Side-chain replacements in a nanobody against pyridoxamine 5'-phosphate oxidase

The target is pyridoxamine 5'-phosphate oxidase from Actinomycetes: MTEDEAWEFVARAHTGILTTLRADGAPVTLPMWFVVLGRAVYLSTPPRAAKLARVRRDPRAAFLVEAGRAWVDLRAVHVSGRLQVVDDDAARQQVRDLLDTKYAGFRLPPERLPAAVRAAYAERTVLRLDPQGRLLRWDNSRIRLAEPPAAPGPGSHSPTEH

The starting nanobody, numbered sequentially rather than by an antibody scheme: EVQLVESGGGVVQPGGSLRLSCAASGFTGDIKAMYWYRQAAGIERELIASIRRDGTAGYVDSVKGRFTISRDNSENTMYLQMNSLRAEDTGLYYCAALAPKYENGRPVGPYLYWGQGTLVTVSS

Predicted complex (target, then binder):
């Protein structure tokens, strides 16, 4: 999996797993909706969310996207980096536009939500994860399999058997 | 296929004005938002202005009050009116458009389509 392929894989995923750090260094892992722009991961979260307090204290974070069920189909990308708040109005608007485009079909209409829930999400903070170092990536579909013996054995795989 | 074609770049003196256009074609659905980016020599491309389909505009601080973004949804065209130009505005100006990308009739996520850029030079 090339770096371009890795970013495309991340961008197409529906949910990613964000890891942030508590004050004692313990990891907290949460599923997140997200978008990819300019080889960075963008997220939004309510302004009083606990993850924001963690990020302001320690910006180190990781983001994982994975897919596949069978061993040959397992794929993943892990992004290590730093989270920062996006303060620029135009950049926040762009990220909100991308998030709305990606997830519009998966949200409830606002009128179906209790007023308190709507208020809690009315103002959202945008975060950017800037990668540091190489992406860790796995793609078992790229592993060259040995040809099966005269009869198929457990775990053997050949295109001609499908 | 999808195309974004910028025009209106050129050479202008400091304090002058230019109007950039970006014509979009080949989109199967609505363009959700459009953007202008700028790239000076040796620097990464930067977002400078955004506009939503409903006309809501956003600007970075360095261009606020000098640049005005607008769009004509019936023509799928976006404009950037640049006034009070400065030497630091020199660069390659790119149009970008946000729309869903489709595979097998299903959206696969947001995608940012790019033009090739139009050069703006501000010099005396």
């Amino acid at each position: 999996m090339t770096e371009d392929e890795a970013w495309e894989f991340v961008a197409r995923a529906h949910t990613g797993i964000l890891t942030t750090l508590r004050a004692d260094g313990a990891p907290v892992t949460l599923p997140m909706w997200f978008v990819v722009l300019g080889r960075a991961v963008y997220l939004s979260t309510p302004p009083r969310a606990a993850k924001l307090a963690r990020v302001r204290r320690d910006p180190r974070a990781a983001f994982l996207v994975e897919a596949g069920r069978a061993w040959v189909d397992l794929r993943a990308v892990h992004v290590s980096g730093r989270l920062q708040v996006v303060d620029d109005d135009a950049a926040r608007q762009q990220v909100r536009d991308l998030l709305d485009t990606k997830y519009a079909g998966f949200r409830l209409p606002p009128e179906r939500l209790p007023a308190a829930v709507r208020a809690a999400y009315a103002e959202r903070t945008v975060l950017r994860l800037d990668p540091q170092g190489r992406l860790l990536r796995w793609d078992n579909s790229r592993i060259r399999l040995a040809e099966p013996p005269a009869a198929p054995g457990p775990g053997s795989h050949s295109p001609t058997e499908h | 296929e999808v195309q974004l074609v910028e025009s209106g770049g050129g050479v202008v003196q400091p304090g002058g004005s230019l109007r950039l256009s970006c014509a979009a074609s080949g989109f199967t659905g609505d363009i959700k938002a459009m953007y202008w980016y700028r790239q000076a020599a040796g620097i990464e491309r930067e977002l400078i202005a955004s506009i939503r389909r409903d006309g809501t505009a956003g600007y970075v601080d360095s261009v606020k009050g000098r640049f005005t973004i607008s769009r004509d949804n019936s023509e799928n065209t976006m404009y950037l009116q640049m006034n009070s130009l400065r030497a630091e505005d020199t660069g390659l100006y790119y149009c970008a458009a946000l729309a869903p990308k489709y595979e097998n009739g299903r959206p696969v996520g947001p995608y940012l389509y790019w033009g090739q850029g139009t050069l703006v030079t501000v010099s005396s």

Every structure here is a prediction, and every statement about binding is inferred from those structures, with nothing measured.

1. Q: The binder's Tyr35, in CDR1, rests against target Gln94 and hydrogen-bonds to target Asp97. How does the Y35N mutant compare in affinity with the starting design, our first template? A: It is predicted to fall far short, so the template stays. The mutant cannot be placed reliably on the target. Asparagine can form hydrogen bonds too, but it probably lacks the reach and the broad ring needed to engage this helix.

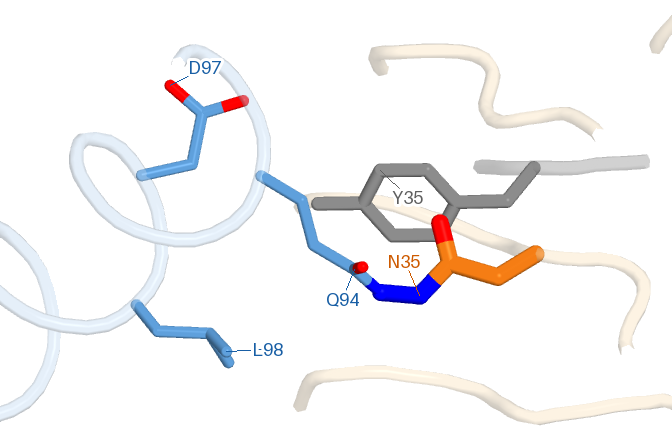
Y35N beside target Gln94, Asp97 and Leu98, with the old side chain gray, the new one orange and target residues blue. These views use one predicted model apiece and draw its polar contacts as dashes; the text follows the consensus of the predictions, so the two can differ.

2. Q: Ala57, in the binder's CDR2, only grazes target Gln93. Does A57T hurt binding? A: No, predicted binding is essentially unchanged, and the replacement is not carried forward. Threonine makes no lasting contact with the target, which suggests that its extra methyl and hydroxyl groups find room but no partner.

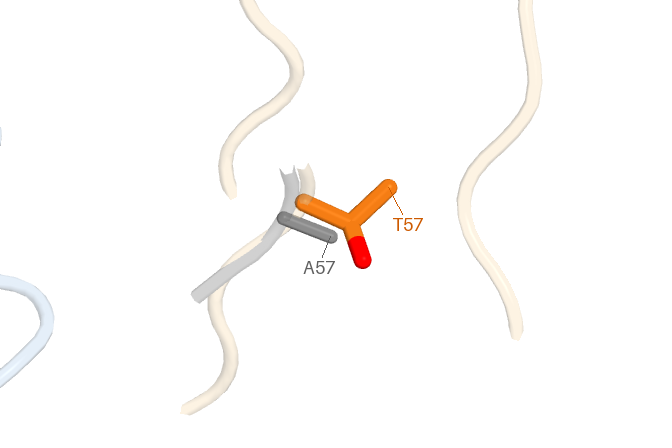
A57T, with no target residue near enough to be drawn.

3. Q: The binder's Ser50, in CDR2, hydrogen-bonds to target Gln93, while its Pro110, in CDR3, lies against target Leu98, Thr101 and Lys102. Would S50R/P110N be a step backward? A: Yes, computed binding worsens sharply, and the template stands. No credible complex emerges. Arginine may crowd the serine's site, and asparagine may give up proline's rigidity and nonpolar surface, but this mutant cannot separate those effects.

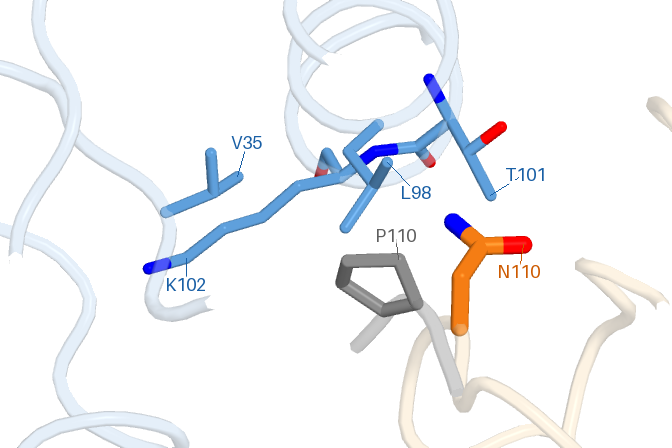
P110N, with the mutant laid onto the earlier design's pose, beside target Val35, Leu98, Thr101 and Lys102.

4. Q: Arg52, in the binder's CDR2, lies along target Gln93 and Asp97 and forms a salt bridge with the latter. With R52H, would the binder hold on more firmly? A: No, it is expected to hold far less firmly, so arginine stays. The mutant's position on the target is uncertain. Histidine is shorter and mostly uncharged at neutral pH, so it is probably a poor partner for the aspartate.

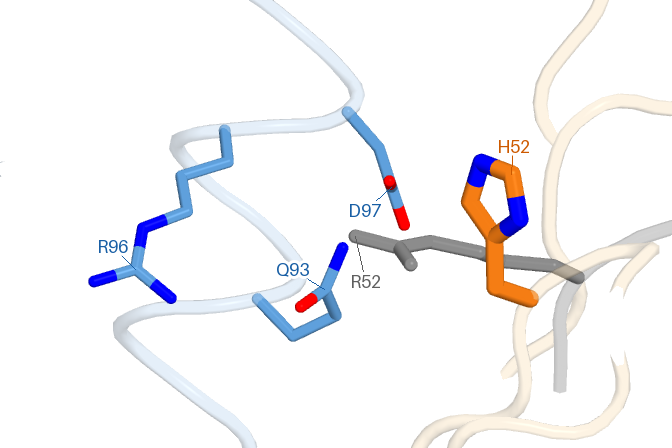
R52H with target Gln93, Arg96 and Asp97.

5. Q: The binder's Glu103, in CDR3, makes a salt bridge with target Arg12. Does E103Q reduce the binder's hold? A: Yes, the modelled hold is greatly reduced, and the mutant is set aside. There is no dependable bound structure to inspect. Glutamine keeps roughly the shape of glutamate without its charge, so the likely cost is an electrostatic anchor removed with nothing to take its place.

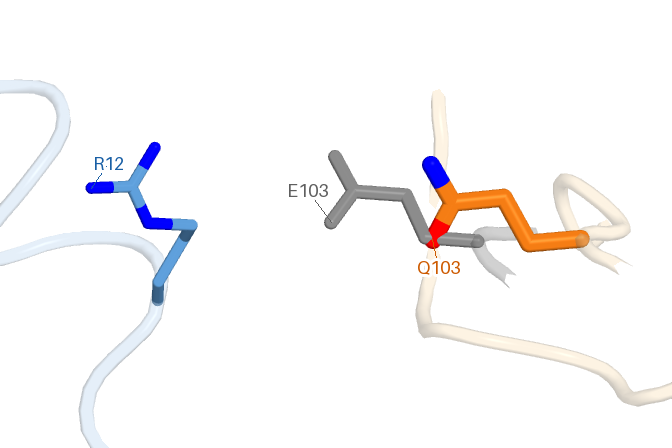
E103Q next to target Arg12.

6. Q: E103Y puts an aromatic ring where that same binder glutamate pairs with target Arg12. How is binding affected? A: Very negatively, in the prediction, and the template is unchanged. Again the binding geometry is unresolved. Tyrosine can stack against arginine, but from this position it apparently cannot make up for the salt bridge.

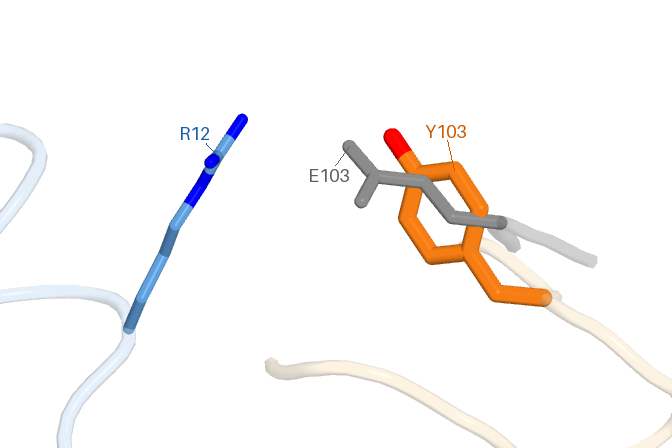
E103Y next to target Arg12.

7. Q: Thr56, in the binder's CDR2, makes only glancing contact with target Gln93. How does the T56I mutant compare with the template? A: Its predicted affinity falls short, so it is not kept. Isoleucine finds no stable contact, and the salt bridge from binder Arg52 to target Asp97 disappears. The cost may therefore be indirect, with a larger, nonpolar side chain disturbing the loop that positions the arginine.

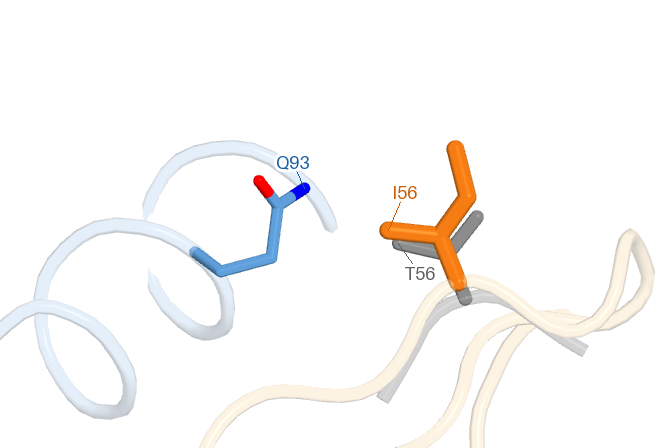
T56I near target Gln93.

8. Q: Return to the binder's Ser50 and its hydrogen bond to target Gln93. Does S50I hurt binding? A: Yes, it is predicted to hurt badly, and serine remains. The mutant has no convincing placement on the target. Isoleucine adds branched bulk and removes the hydroxyl, so a reasonable inference is that this site suits a small polar residue. That would also fit the S50R/P110N result.

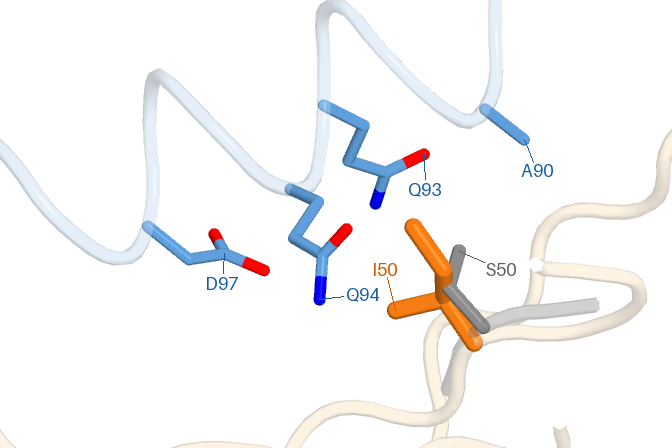
S50I among target Ala90, Gln93, Gln94 and Asp97.

9. Q: Ala99, in the binder's CDR3, has no consistent contact with the target. Would A99G be a step backward? A: No, it is a predicted step forward, and this mutant becomes the template. Glycine makes no regular contact either, and the neighboring binder Pro100 stops resting on target Thr101, so the contacts do not explain the gain. Possibly glycine's backbone freedom lets the loop settle with less strain.

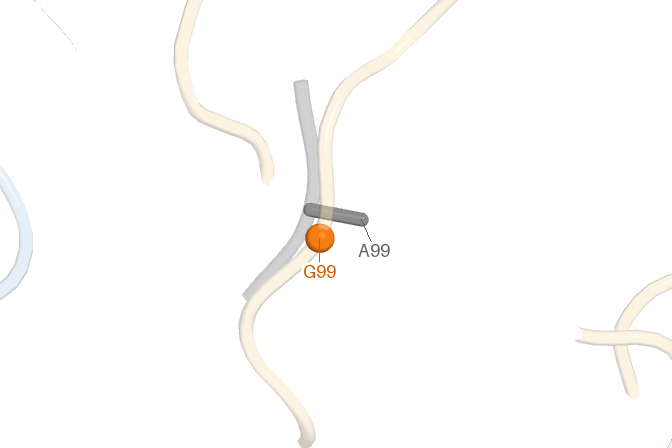
A99G, with no target residue within drawing range.

10. Q: In this template, binder Lys32 in CDR1 has no steady partner on the target, and the backbone of binder Thr56 hydrogen-bonds to target Gln93. Would K32L/T56S give a firmer hold? A: No, the computed hold is far weaker, and neither replacement is kept. The complex is too uncertain for its contacts to be read. Losing a positive charge near an acidic stretch of the target could matter, as could losing threonine's branch in CDR2, but neither is tested alone.

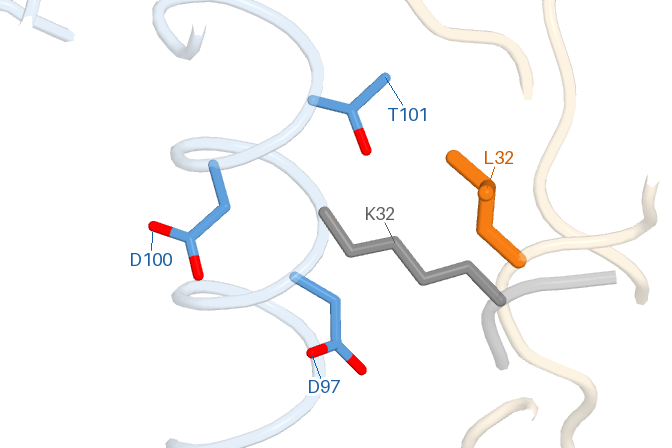
K32L with target Asp97, Asp100 and Thr101.

11. Q: Binder Thr56 has that backbone hydrogen bond to target Gln93, which binder Ala57 merely brushes. Does T56L/A57T reduce the hold? A: Yes, the predicted hold drops steeply, and the template stays. Leu56 leans on Gln93, Thr57 makes no lasting contact, and binder Arg52 loses its salt bridge to target Asp97. Suspicion falls on the leucine, since A57T alone is neutral on the earlier template and T56I loses the same bridge, though a joint effect remains possible.

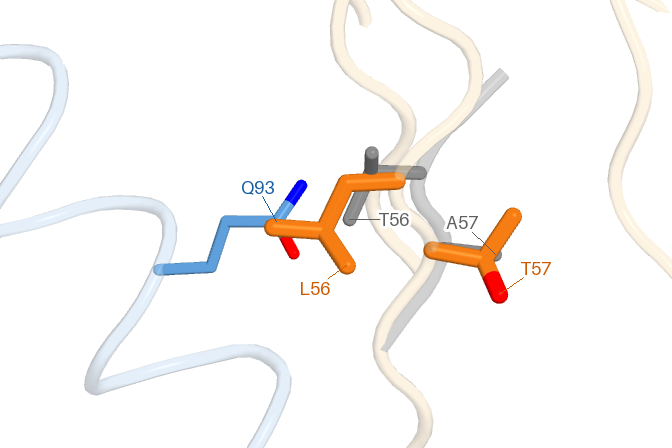
T56L/A57T near target Gln93.

12. Q: Gly58, in the binder's CDR2, sits just within reach of target Asp89, Ala90 and Gln93. How is binding affected by G58E? A: Negatively, as modelled, so the mutant is dropped. Glutamate presses against those residues but brings its negative charge close to Asp89. The hydrogen bonds to Gln93 from binder Ser50 and the Thr56 backbone also vanish. Repulsion and the length of the side chain probably outweigh the added packing.

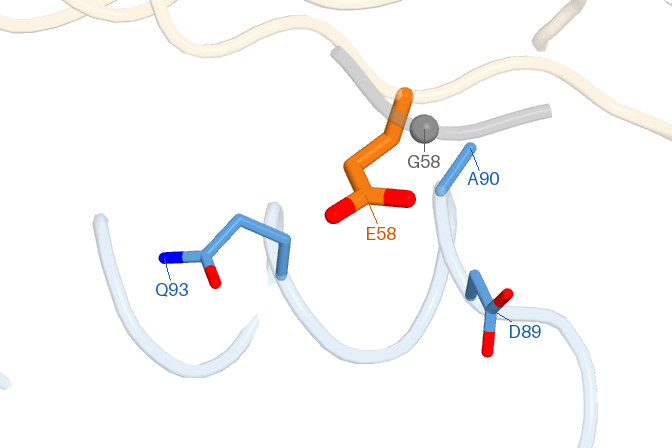
G58E with target Asp89, Ala90 and Gln93.

13. Q: Binder Tyr35 still lies against target Gln94 and hydrogen-bonds to target Asp97. How does the Y35S mutant compare with the template? A: Its predicted affinity is far lower, and tyrosine stays. No trustworthy bound arrangement appears. Serine retains a hydroxyl but holds it much nearer the backbone. Together with Y35N, this suggests that polarity cannot substitute for the ring's size and reach.

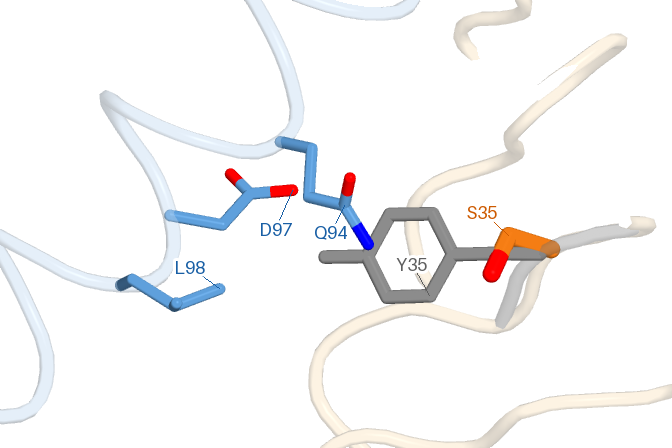
Y35S, with the mutant laid onto the earlier design's pose, beside target Gln94, Asp97 and Leu98.

14. Q: The binder's Leu98, in CDR3, nestles against target Asp97 and the target's own Leu98. Does L98H hurt binding? A: Yes, computed binding suffers greatly, so the replacement is discarded. Where the mutant would sit is unclear. Leucine against leucine is a hydrophobic contact, and a flat, polar imidazole likely matches it poorly in both shape and chemistry.

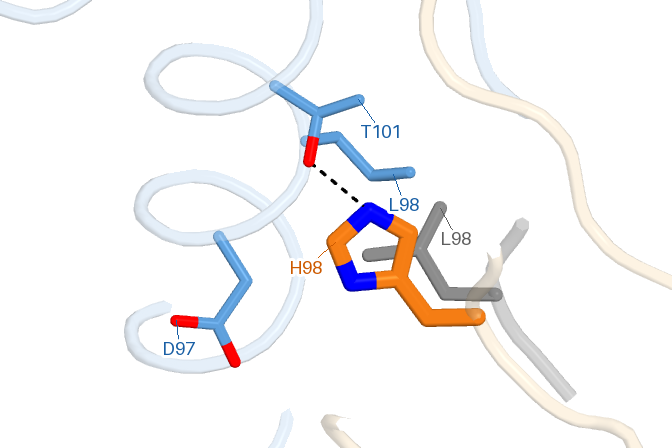
L98H with target Asp97, Leu98 and Thr101.

15. Q: Binder Ala57 is still only lightly in touch with target Gln93. Would A57Q be a step backward? A: Yes, predicted binding worsens, and alanine is retained. Glutamine also just skims Gln93, so the contacts offer no explanation. Since threonine is tolerated here on the earlier template, the longer, more flexible side chain may carry a cost that no new interaction repays.

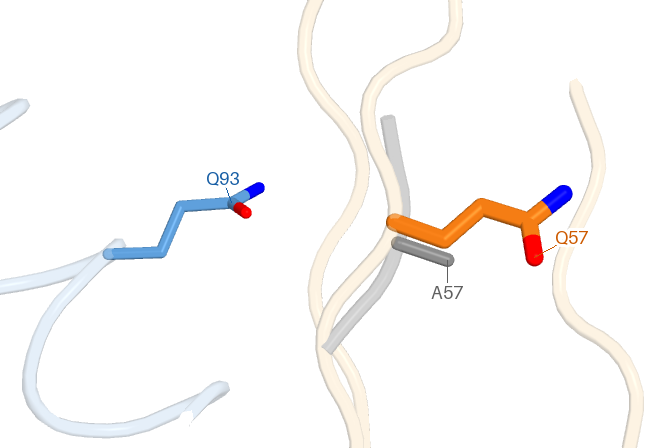
A57Q near target Gln93.

16. Q: Consider binder Gly58 again, with its faint contact to target Asp89, Ala90 and Gln93. With G58A, would the binder hold on more firmly? A: Yes, it is predicted to, and this mutant becomes the template. Alanine fits against those same residues. Its methyl group plausibly fills a small gap without glutamate's charge or length. The gain comes even though binder Lys101 now lies near the like-charged target Arg12.

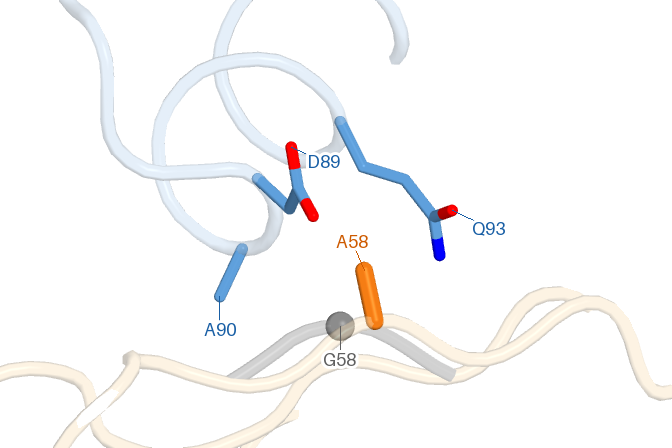
G58A with target Asp89, Ala90 and Gln93.

17. Q: In the binder's CDR3, Glu103 forms its salt bridge with target Arg12, and Gly109 has no regular target contact. Does E103S/G109Y reduce the hold? A: No, the modelled hold becomes firmer, and both replacements enter the template. Ser103 hardly reaches Arg12, but Tyr109 hydrogen-bonds to target Glu8 and lies across Glu8, Ala11 and Arg12. Binder Val108 now meets Arg12, binder Leu112 meets target Leu37, and the like-charge approach of binder Lys101 to Arg12 is gone. This broader patch may replace the anchor that E103Q and E103Y simply remove, although neither replacement can be credited alone.

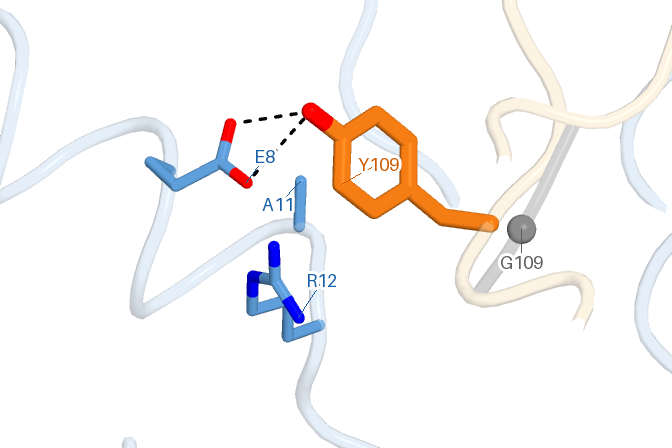
G109Y with target Glu8, Ala11 and Arg12.

18. Q: Ala33, in the binder's CDR1, sits against target Asp97. How is binding affected by A33N? A: Negatively, by a large predicted margin, so alanine stays. Asparagine keeps the contact and even adds a hydrogen bond to Asp97, which leaves the loss unexplained by the contacts. Perhaps fitting and desolvating a larger polar group here costs more than the bond returns.

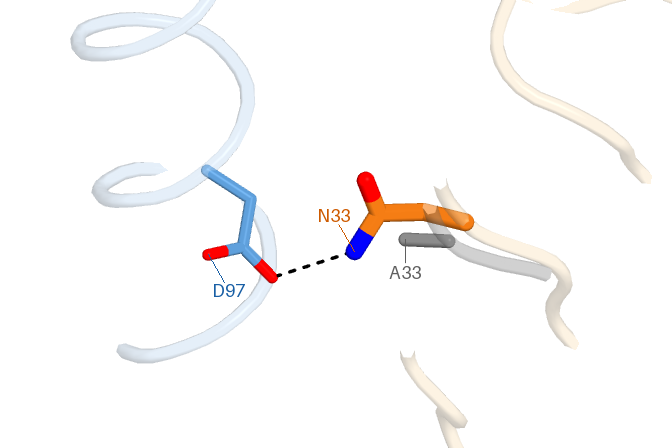
A33N beside target Asp97.

The best design overall carries G58A/A99G/E103S/G109Y. Its interface is modelled with confidence, and it is predicted to bind far better than the start.

Its sequence is: EVQLVESGGGVVQPGGSLRLSCAASGFTGDIKAMYWYRQAAGIERELIASIRRDGTAAYVDSVKGRFTISRDNSENTMYLQMNSLRAEDTGLYYCAALGPKYSNGRPVYPYLYWGQGTLVTVSS

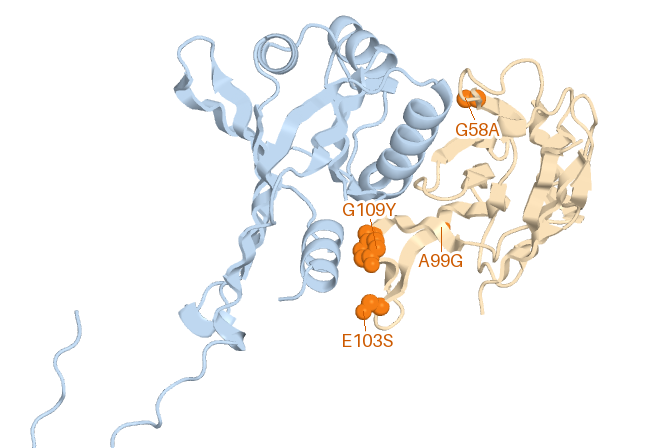
The whole final complex, with the target pale blue, the binder pale orange and the side chains that differ from the start as orange spheres.

What, then, does this target want from a binder? The predictions favor a close fit along the target helix from Asp89 to Lys102. Around target Gln94, Asp97 and Leu98, they favor the binder's long, positive Arg52, aromatic Tyr35, hydrophobic Leu98 and small Ala33. Near target Gln93, they favor a small polar residue at binder position 50, threonine at 56 and alanine at 58. Binder Pro110 and the framework residues Tyr37, Leu47 and Lys64 also contact this helix, though none is tested alone.

In CDR3, the predictions favor glycine at 99 and some anchor on the target helix bearing Glu8 and Arg12. Binder Glu103 offers a salt bridge there, while Ser103 and Tyr109 together give wider contact and better predicted binding.

The predictions disfavor removing that anchor without a substitute, shortening binder Tyr35 or Arg52, and putting histidine in place of binder Leu98. They also argue against bulky side chains at binder positions 50 and 56, glutamine at 57, a negative charge at 58 beside target Asp89, and asparagine at 33, even with the hydrogen bond it adds.